# Designing a nanobody against a Bacteroidota J domain-containing protein

The target is a J domain-containing protein from Bacteroidota.

Target sequence: MANRFLTGYKTYNTKDGYGNPSEWKKAFQQRMSVDEAKGILSSGEKTPHEILGVSKDATTKQIKTAYHNLLHIWHPDKNPDRLEEATTMTRKIVAAYTLLTE

Starting nanobody, numbered sequentially rather than by an antibody scheme: EVQLQASGGGLVQAGGSLRLSCAASRSDISNRVMGWYRQAPGKQRELVASIGPAGVAHYPDSVKGRFAISRDNAENTVYLQMNSLKPEDTAVYYCNTFDDDGREFWGQGTQVTVSS

A model of the two together, with the target as the first chain:
């Protein structure tokens, strides 16, 4: 149905495309559920750690830093010529973070 | 605060290869996600590769299979190996990263020109 991730996170609605960190953190109050995250990643070969590009021993801080960096890189606003690809990658990034911080 | 310097560009014939380097200074990049972007004349800057701190790379479909990003944390450097180059790969190539507060940092670009 509707793309709940994109609607709930306001990633498309940020006027300057990057958003400031405080607005981004507010969008996460409507975070993806663990069940949604499992569904998104169930068909992929990469683990949550691999999606975020961190080691299995990564600290919570390292996981959070990688997550924020990857979201900024793959954000649909920064990838207008490949919007569907960027949206798909962003959903995987959010799902991986959700599972690693459950 | 982190400073990035991209290098390794040049003129190459179609089908050729180039390896770009992005050297970082003033801050360790080993825990950071790094990206390579390009901007052709009259076009928006676009991502061509990203690499996480553990070395896992992601690519858009337009360069998948032809470009390979890698990192050498001991040298505080990230690389972009570009193979099977096409004239449409002609662009200025930039590297970037973020600090812990999400502030973006960009290197100076390096020109890649692919002749037919």
């Amino acid at each position: 149905m509707a793309n709940r991730f994109l609607t709930g996170y306001k990633t498309y609605n940020t006027k300057d495309g990057y958003g400031n960190p405080s607005e981004w953190k507010k969008a996460f109050q409507q975070r993806m559920s663990v069940d949604e995250a499992k569904g998104i990643l169930s068909s992929g070969e990469k683990t949550p750690h691999e999606i975020l590009g961190v080691s299995k021993d990564a600290t919570t801080k390292q996981i959070k830093t990688a997550y924020h960096n990857l979201l900024h890189i793959w954000h649909p606003d920064k990838n207008p010529d490949r919007l569907e690809e960027a949206t798909t990658m962003t959903r995987k990034i959010v799902a991986a973070y959700t599972l690693l911080t459950e | 605060e982190v400073q990035l310097q991209a290098s390794g560009g040049g003129l190459v014939q179609a089908g050729g290869s180039l390896r770009l380097s992005c050297a970082a200074s003033r801050s360790d990049i080993s825990n950071r996600v790094m990206g390579w972007y390009r901007q052709a004349p009259g076009k928006q800057r676009e991502l061509v590769a990203s690499i996480g701190p553990a070395g896992v790379a992601h690519y858009p479909d337009s360069v998948k299979g032809r470009f390979a990003i890698s990192r050498d944390n001991a040298e505080n450097t990230v690389y972009l190996q570009m193979n099977s180059l096409k004239p449409e790969d002609t662009a200025v190539y930039y590297c970037n990263t973020f600090d812990d507060d999400g502030r973006e940092f960009w290197g100076q670009g390096t020109q890649v020109t692919v002749s037919s």

Every structure and binding outcome here is computed, and none has been measured.

## CDR2 and the CDR3 contact patch

The first mutant carries G52D. Binder G52, in CDR2, only grazes G53 in a loop of the target. Think of G52D as a large downgrade to predicted binding. No reliable complex emerges, so the aspartate's contacts are unknown. Glycine can fit where other residues cannot, and a plausible inference is that this spot has no room for a side chain. The starting nanobody remains the best design so far.

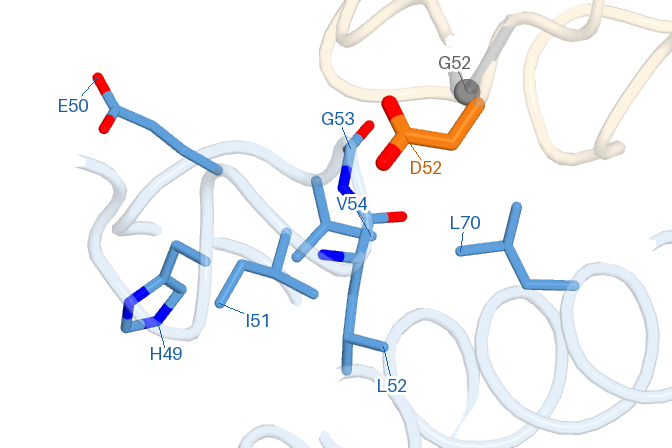
G52D laid onto the earlier design's pose near target I51, L52 and G53, with the old side chain in gray, the new one in orange and target residues in blue. Throughout, dashed lines are the polar contacts of just the one model drawn; the text follows the consensus of the predictions, so the two can differ.

The next substitution is F98G, in CDR3. Binder F98 rests its ring against N69, H72 and I73 on a target helix. Our model suggests that F98G hinders recognition of the target. The mutant has no dependable pose, probably because removing the side chain leaves this patch of helix uncovered.

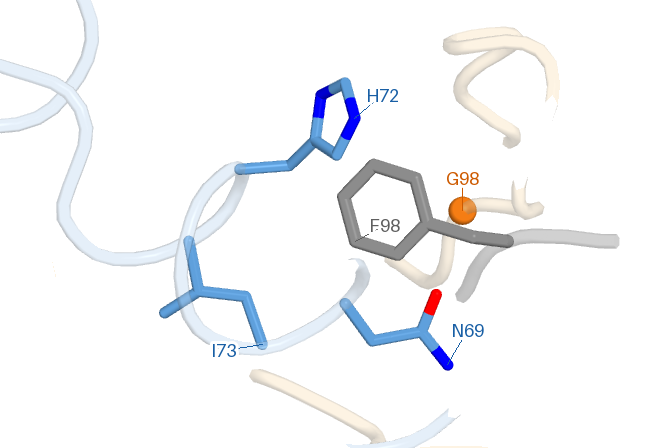
F98G beside target N69, H72 and I73.

G52Y puts an aromatic ring on the binder glycine that skims target G53. In the predictions, G52Y appears to compromise binding severely. The mutant cannot be placed on the target with confidence. Because neutral tyrosine and charged aspartate both fare badly, crowding is a likelier explanation than charge alone.

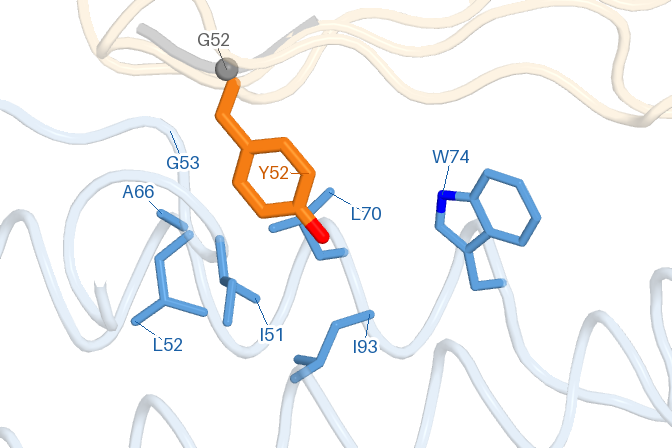
G52Y laid onto the earlier design's pose, with target I51, G53, L70 and W74 nearby.

H58Y changes a CDR2 histidine that hydrogen bonds to the backbone of target I51 and lies against target W74 and M89. If the binder is given H58Y, it is predicted to bind the target worse. No trustworthy pose results. Tyrosine is also aromatic, but it is longer and carries its polar group at the tip, so it may be unable to make the same hydrogen bond while fitting the same space.

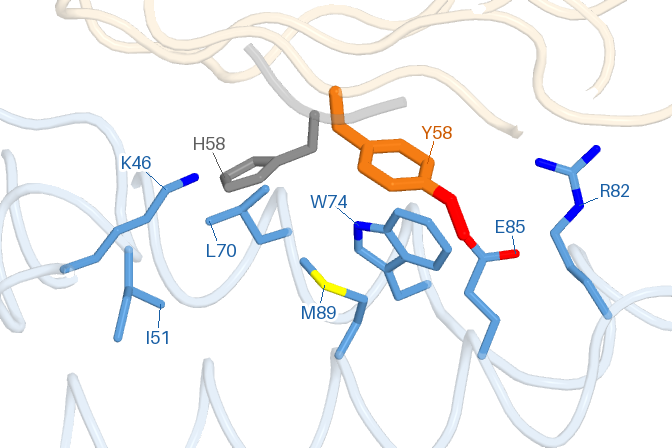
H58Y among target I51, W74 and M89.

F98S replaces the binder ring that covers target N69, H72 and I73 with a small polar side chain. Think of F98S as a downgrade to predicted binding. The modelled complex is again uncertain. Serine, like glycine, probably lacks the reach and nonpolar surface that this patch needs.

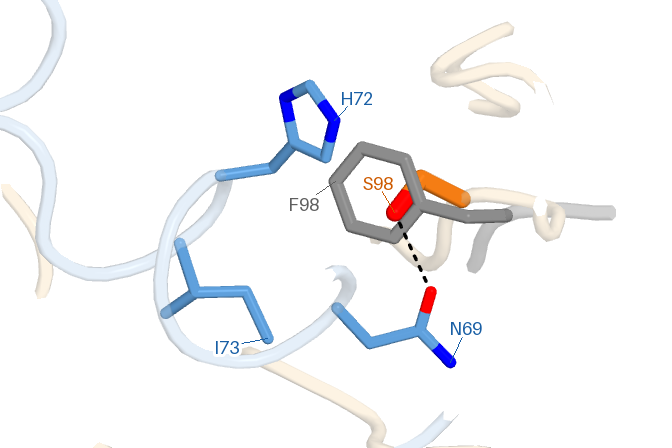
F98S facing target N69, H72 and I73.

A54V enlarges a CDR2 alanine. Binder A54 forms a backbone-to-backbone hydrogen bond with target G53 and nestles against target V54. Our model suggests that A54V weakens recognition of the target. The mutant finds no well-defined position. A hydrogen bond between backbones requires a close approach, which valine's branched side chain may obstruct.

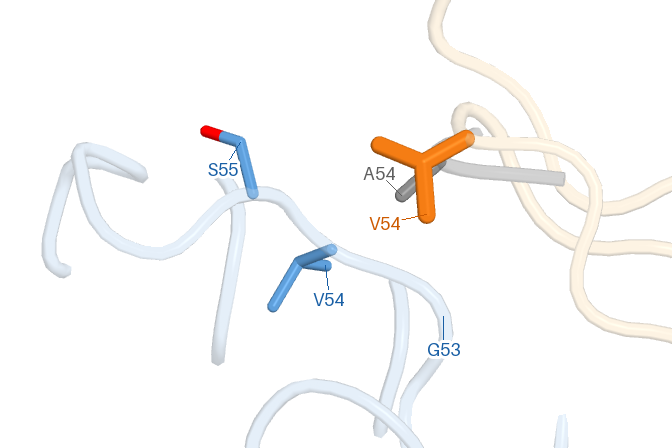
A54V next to target G53, V54 and S55.

G52E tries a longer acidic side chain on the binder glycine beside target G53. By the computed result, G52E appears to compromise binding, though less severely than G52D or G52Y. It too lacks a reliable pose. Glutamate's flexibility might ease the crowding somewhat, but all three replacements are consistent with a site suited to glycine.

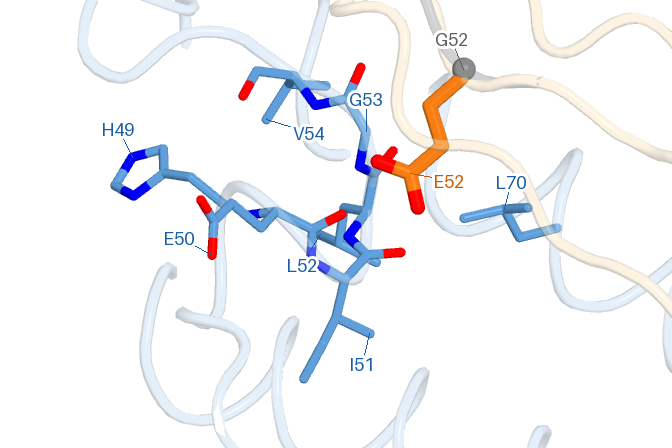
G52E laid onto the earlier design's pose near target E50, I51, L52 and G53.

## Residues facing the target helix and its neighboring loop

V33K alters CDR1, where binder V33 sits against A66 and N69 of the target helix. If the binder is given V33K, it is expected to bind the target far worse. The prediction yields no convincing complex. Lysine is long and charged, and it probably cannot be accommodated where a compact nonpolar residue meets the helix.

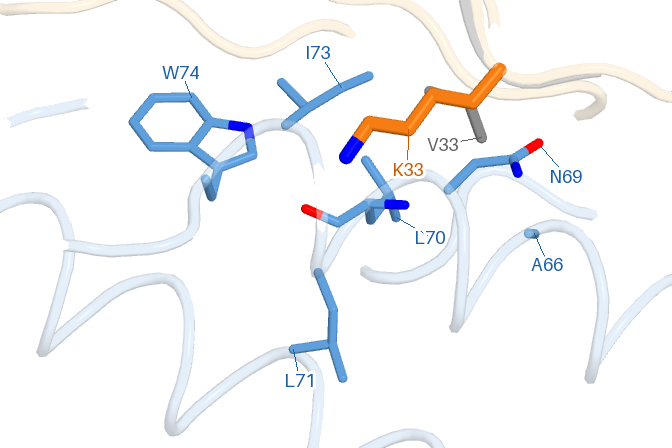
V33K laid onto the earlier design's pose beside target A66, N69 and L70.

P53L changes a CDR2 proline that only brushes target G53 and V54. Think of P53L as a step down in predicted binding. The pose becomes uncertain, and such light contacts do little to explain why. Proline restricts the backbone, so it may help hold the neighboring binder A54 in position for its hydrogen bond.

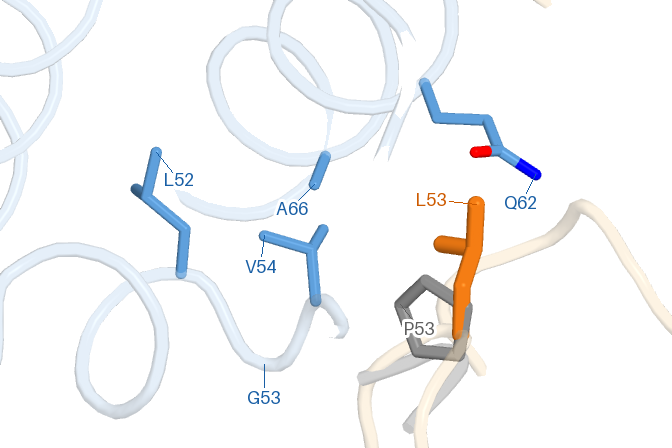
P53L near target G53, V54 and A66.

F98L exchanges the binder ring on target N69, H72 and I73 for an aliphatic side chain. Our model suggests that F98L leaves recognition of the target about the same. Leucine lies against the same target residues, and binder H58 gains a packing contact with target I51. The patch therefore seems to need nonpolar bulk rather than aromaticity. With no clear gain, the substitution is not carried forward.

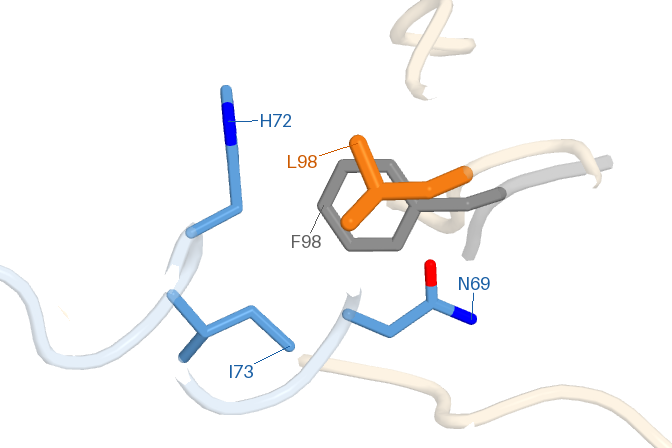
F98L against target N69, H72 and I73.

S50I replaces a small CDR2 serine that touches target I73. In the modelling, S50I appears to impair binding. No dependable arrangement of the two proteins is found. Pairing one isoleucine with another can look attractive, but a hydrophobic side chain helps only if it fits, and this space may be too tight.

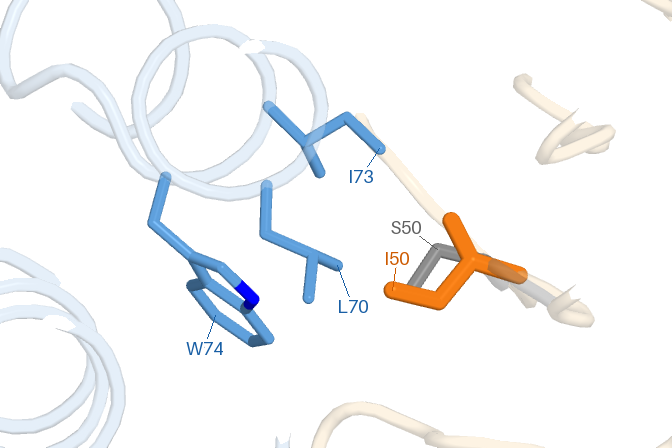
S50I close to target L70, I73 and W74.

A54Q puts a longer, polar side chain on the binder alanine that bonds to the backbone of target G53 and touches target V54. If the binder is given A54Q, it is predicted to bind the target less well. The mutant does not settle into a clear pose. Valine and glutamine differ in chemistry but are both larger than alanine, which points to size as the likely constraint.

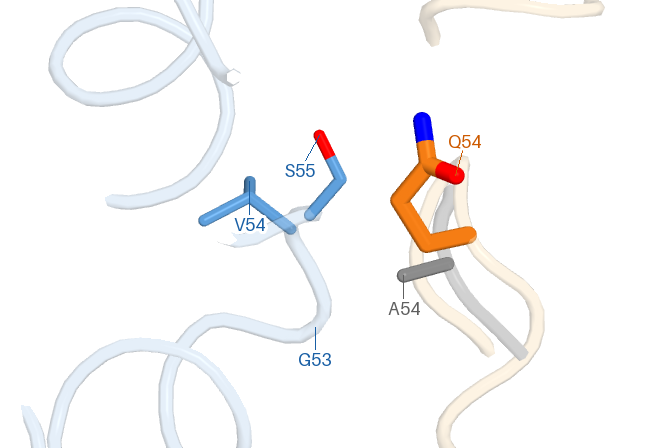
A54Q alongside target G53, V54 and S55.

## CDR3 and CDR1 around target H72 and I73

E104N shortens a CDR3 side chain and removes its charge. Binder E104 has no consistent contact with the target in the starting design, which is still the best design so far. Think of E104N as a downgrade to expected binding. The complex is poorly defined, and the contacts do not explain the loss. Glutamate's charge or reach may matter in a way that this pose does not reveal.

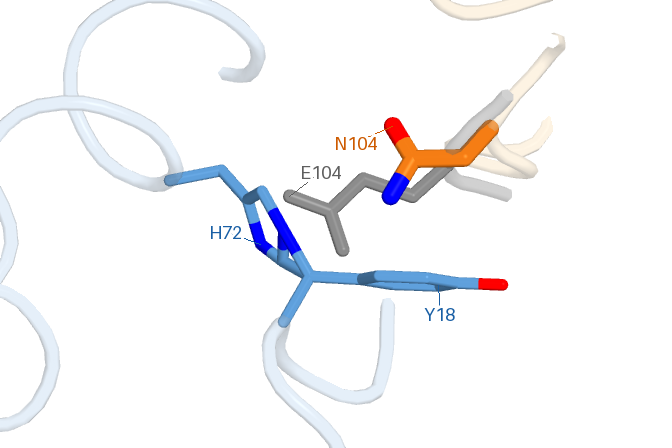
E104N with target Y18 and H72.

F98I places a different branched side chain where the binder ring meets target N69, H72 and I73. Our model suggests that F98I hinders recognition of the target. Unlike the leucine mutant, it has no credible pose. Isoleucine has the same atoms as leucine but branches nearer the backbone, so the shape of the nonpolar bulk probably matters too.

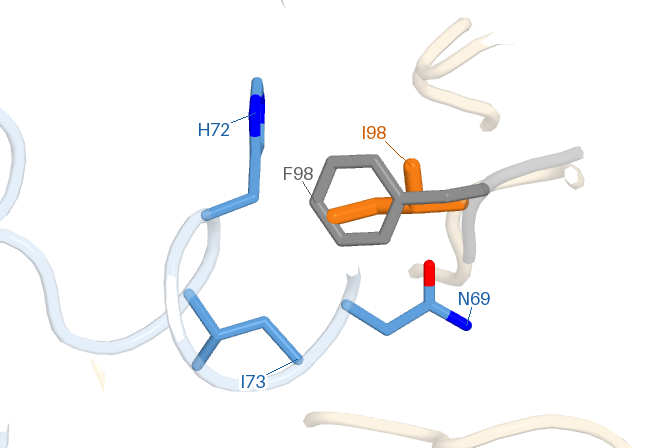
F98I opposite target N69, H72 and I73.

M34A trims a CDR1 methionine that makes no lasting contact with the target. In the predictions, M34A appears to boost binding greatly, and this mutant becomes the best design so far. Binder A34 itself only grazes target I73. Elsewhere, the backbone of binder A57 gains a hydrogen bond to target K46, and binder H58 packs against target I51.

The effect is probably indirect. This methionine usually points into a nanobody's core, so shrinking it may let the neighboring loops sit differently against the target. The contact between binder H58 and target I51 is unlikely to explain the gain alone, since it also appears with F98L.

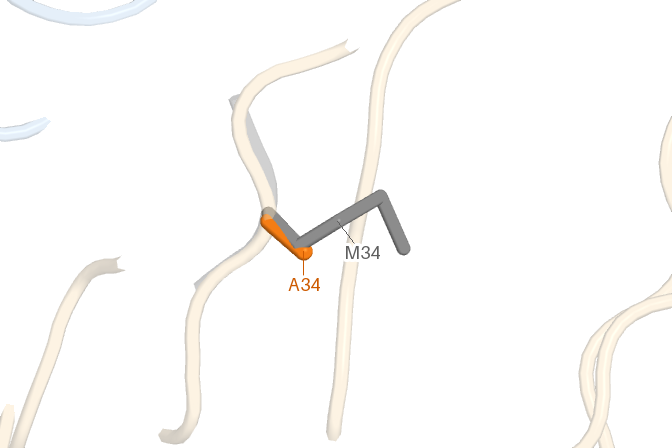
M34A, with no target residue close enough to be drawn.

V33A is made on top of M34A. In this background, binder V33 lies against target A66, N69 and L70, and its backbone hydrogen bonds to target N69. If the binder is given V33A, it is predicted to bind the target better, so M34A+V33A is now the best design so far. Alanine gives up the contact with target A66 but keeps the others, including the hydrogen bond. Binder P53 now meets target A66, and binder S50 packs against target W74. A smaller side chain may let CDR2 settle closer to the helix, a reading that also fits the poor result with lysine.

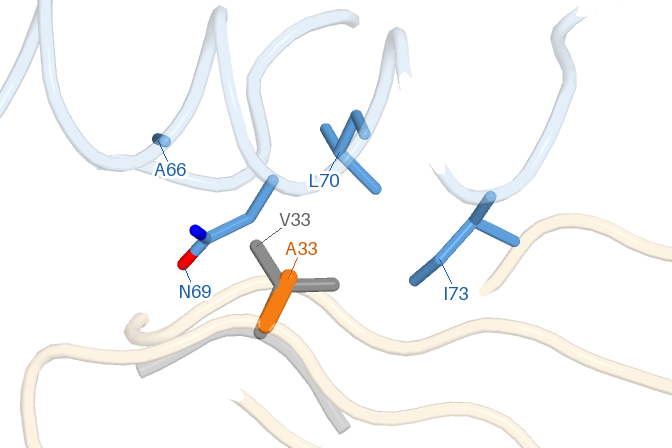
V33A beside target A66, N69, L70 and I73.

E104F is made on M34A+V33A, where binder E104 both touches target H72 and hydrogen bonds to it. Think of E104F as a large downgrade to predicted binding. Phenylalanine still touches target H72 but cannot form the hydrogen bond. Binder Y37 gains a hydrogen bond to the backbone of target I73, and binder Q44 meets target P80, yet these additions do not compensate. Together with E104N, this suggests that the position favors a long, acidic side chain. The glutamate stays.

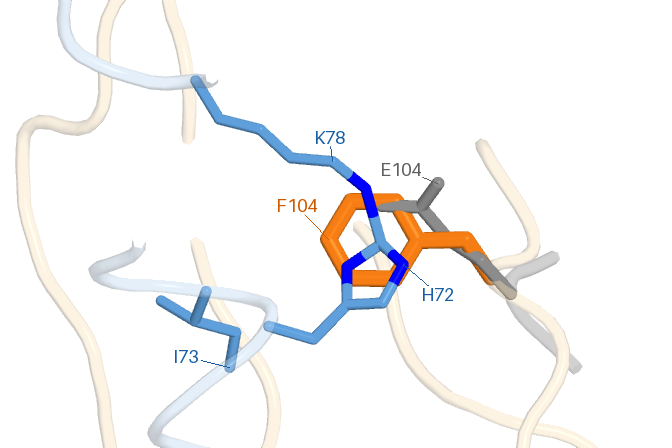
E104F near target H72, I73 and K78.

## The interface as a whole

The best design overall is M34A+V33A. Its predicted binding is far better than that of the starting nanobody, and its interface is modelled with confidence.

Final sequence: EVQLQASGGGLVQAGGSLRLSCAASRSDISNRAAGWYRQAPGKQRELVASIGPAGVAHYPDSVKGRFAISRDNAENTVYLQMNSLKPEDTAVYYCNTFDDDGREFWGQGTQVTVSS

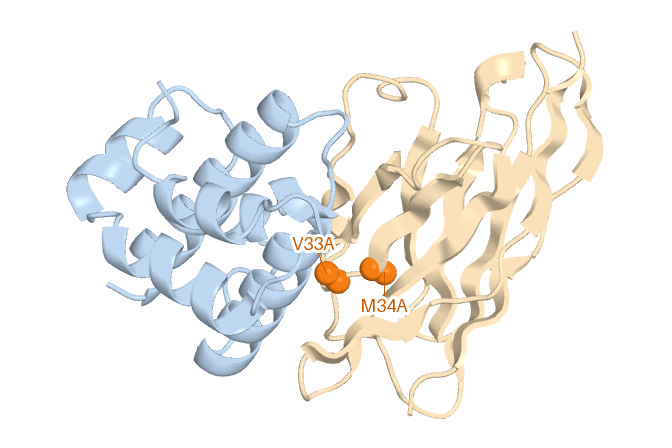
The whole final complex, with the target in pale blue, the binder in pale orange and the side chains changed by M34A+V33A as orange spheres.

Along the target helix from A66 to W74, the predictions favor a close fit. Binder position 33 does best with alanine, whose backbone bonds to target N69, and position 50 prefers serine to isoleucine beside target I73 and W74. Alanine at binder position 34 gives the largest gain despite scarcely reaching the target. Position 98 needs phenylalanine or leucine to cover target N69, H72 and I73, while position 104 favors glutamate as a hydrogen-bonding partner for target H72.

Against the target loop at G53 and V54, the predictions favor the compact binder segment G52, P53 and A54. They also favor histidine at binder position 58, which hydrogen bonds to target K46 and the backbone of I51 while packing against target W74 and M89.

The binder framework completes the modelled interface. Binder E46 forms a salt bridge with target R82, L47 lies against target I73 and W74, and P60 touches target R82. Binder D61 bonds through its backbone to target E85 despite their like charges. No mutant tests these framework positions, so their preferences remain open.

The predictions argue against any of the tested side chains at binder position 52, bulk at 50 and 54, lysine at 33, and small or beta-branched residues at 98. They also disfavor the replacements tried for binder P53, H58 and E104. Overall, they favor small residues where the backbones approach, well-shaped nonpolar cover on the helix, and polar groups placed to reach their partners.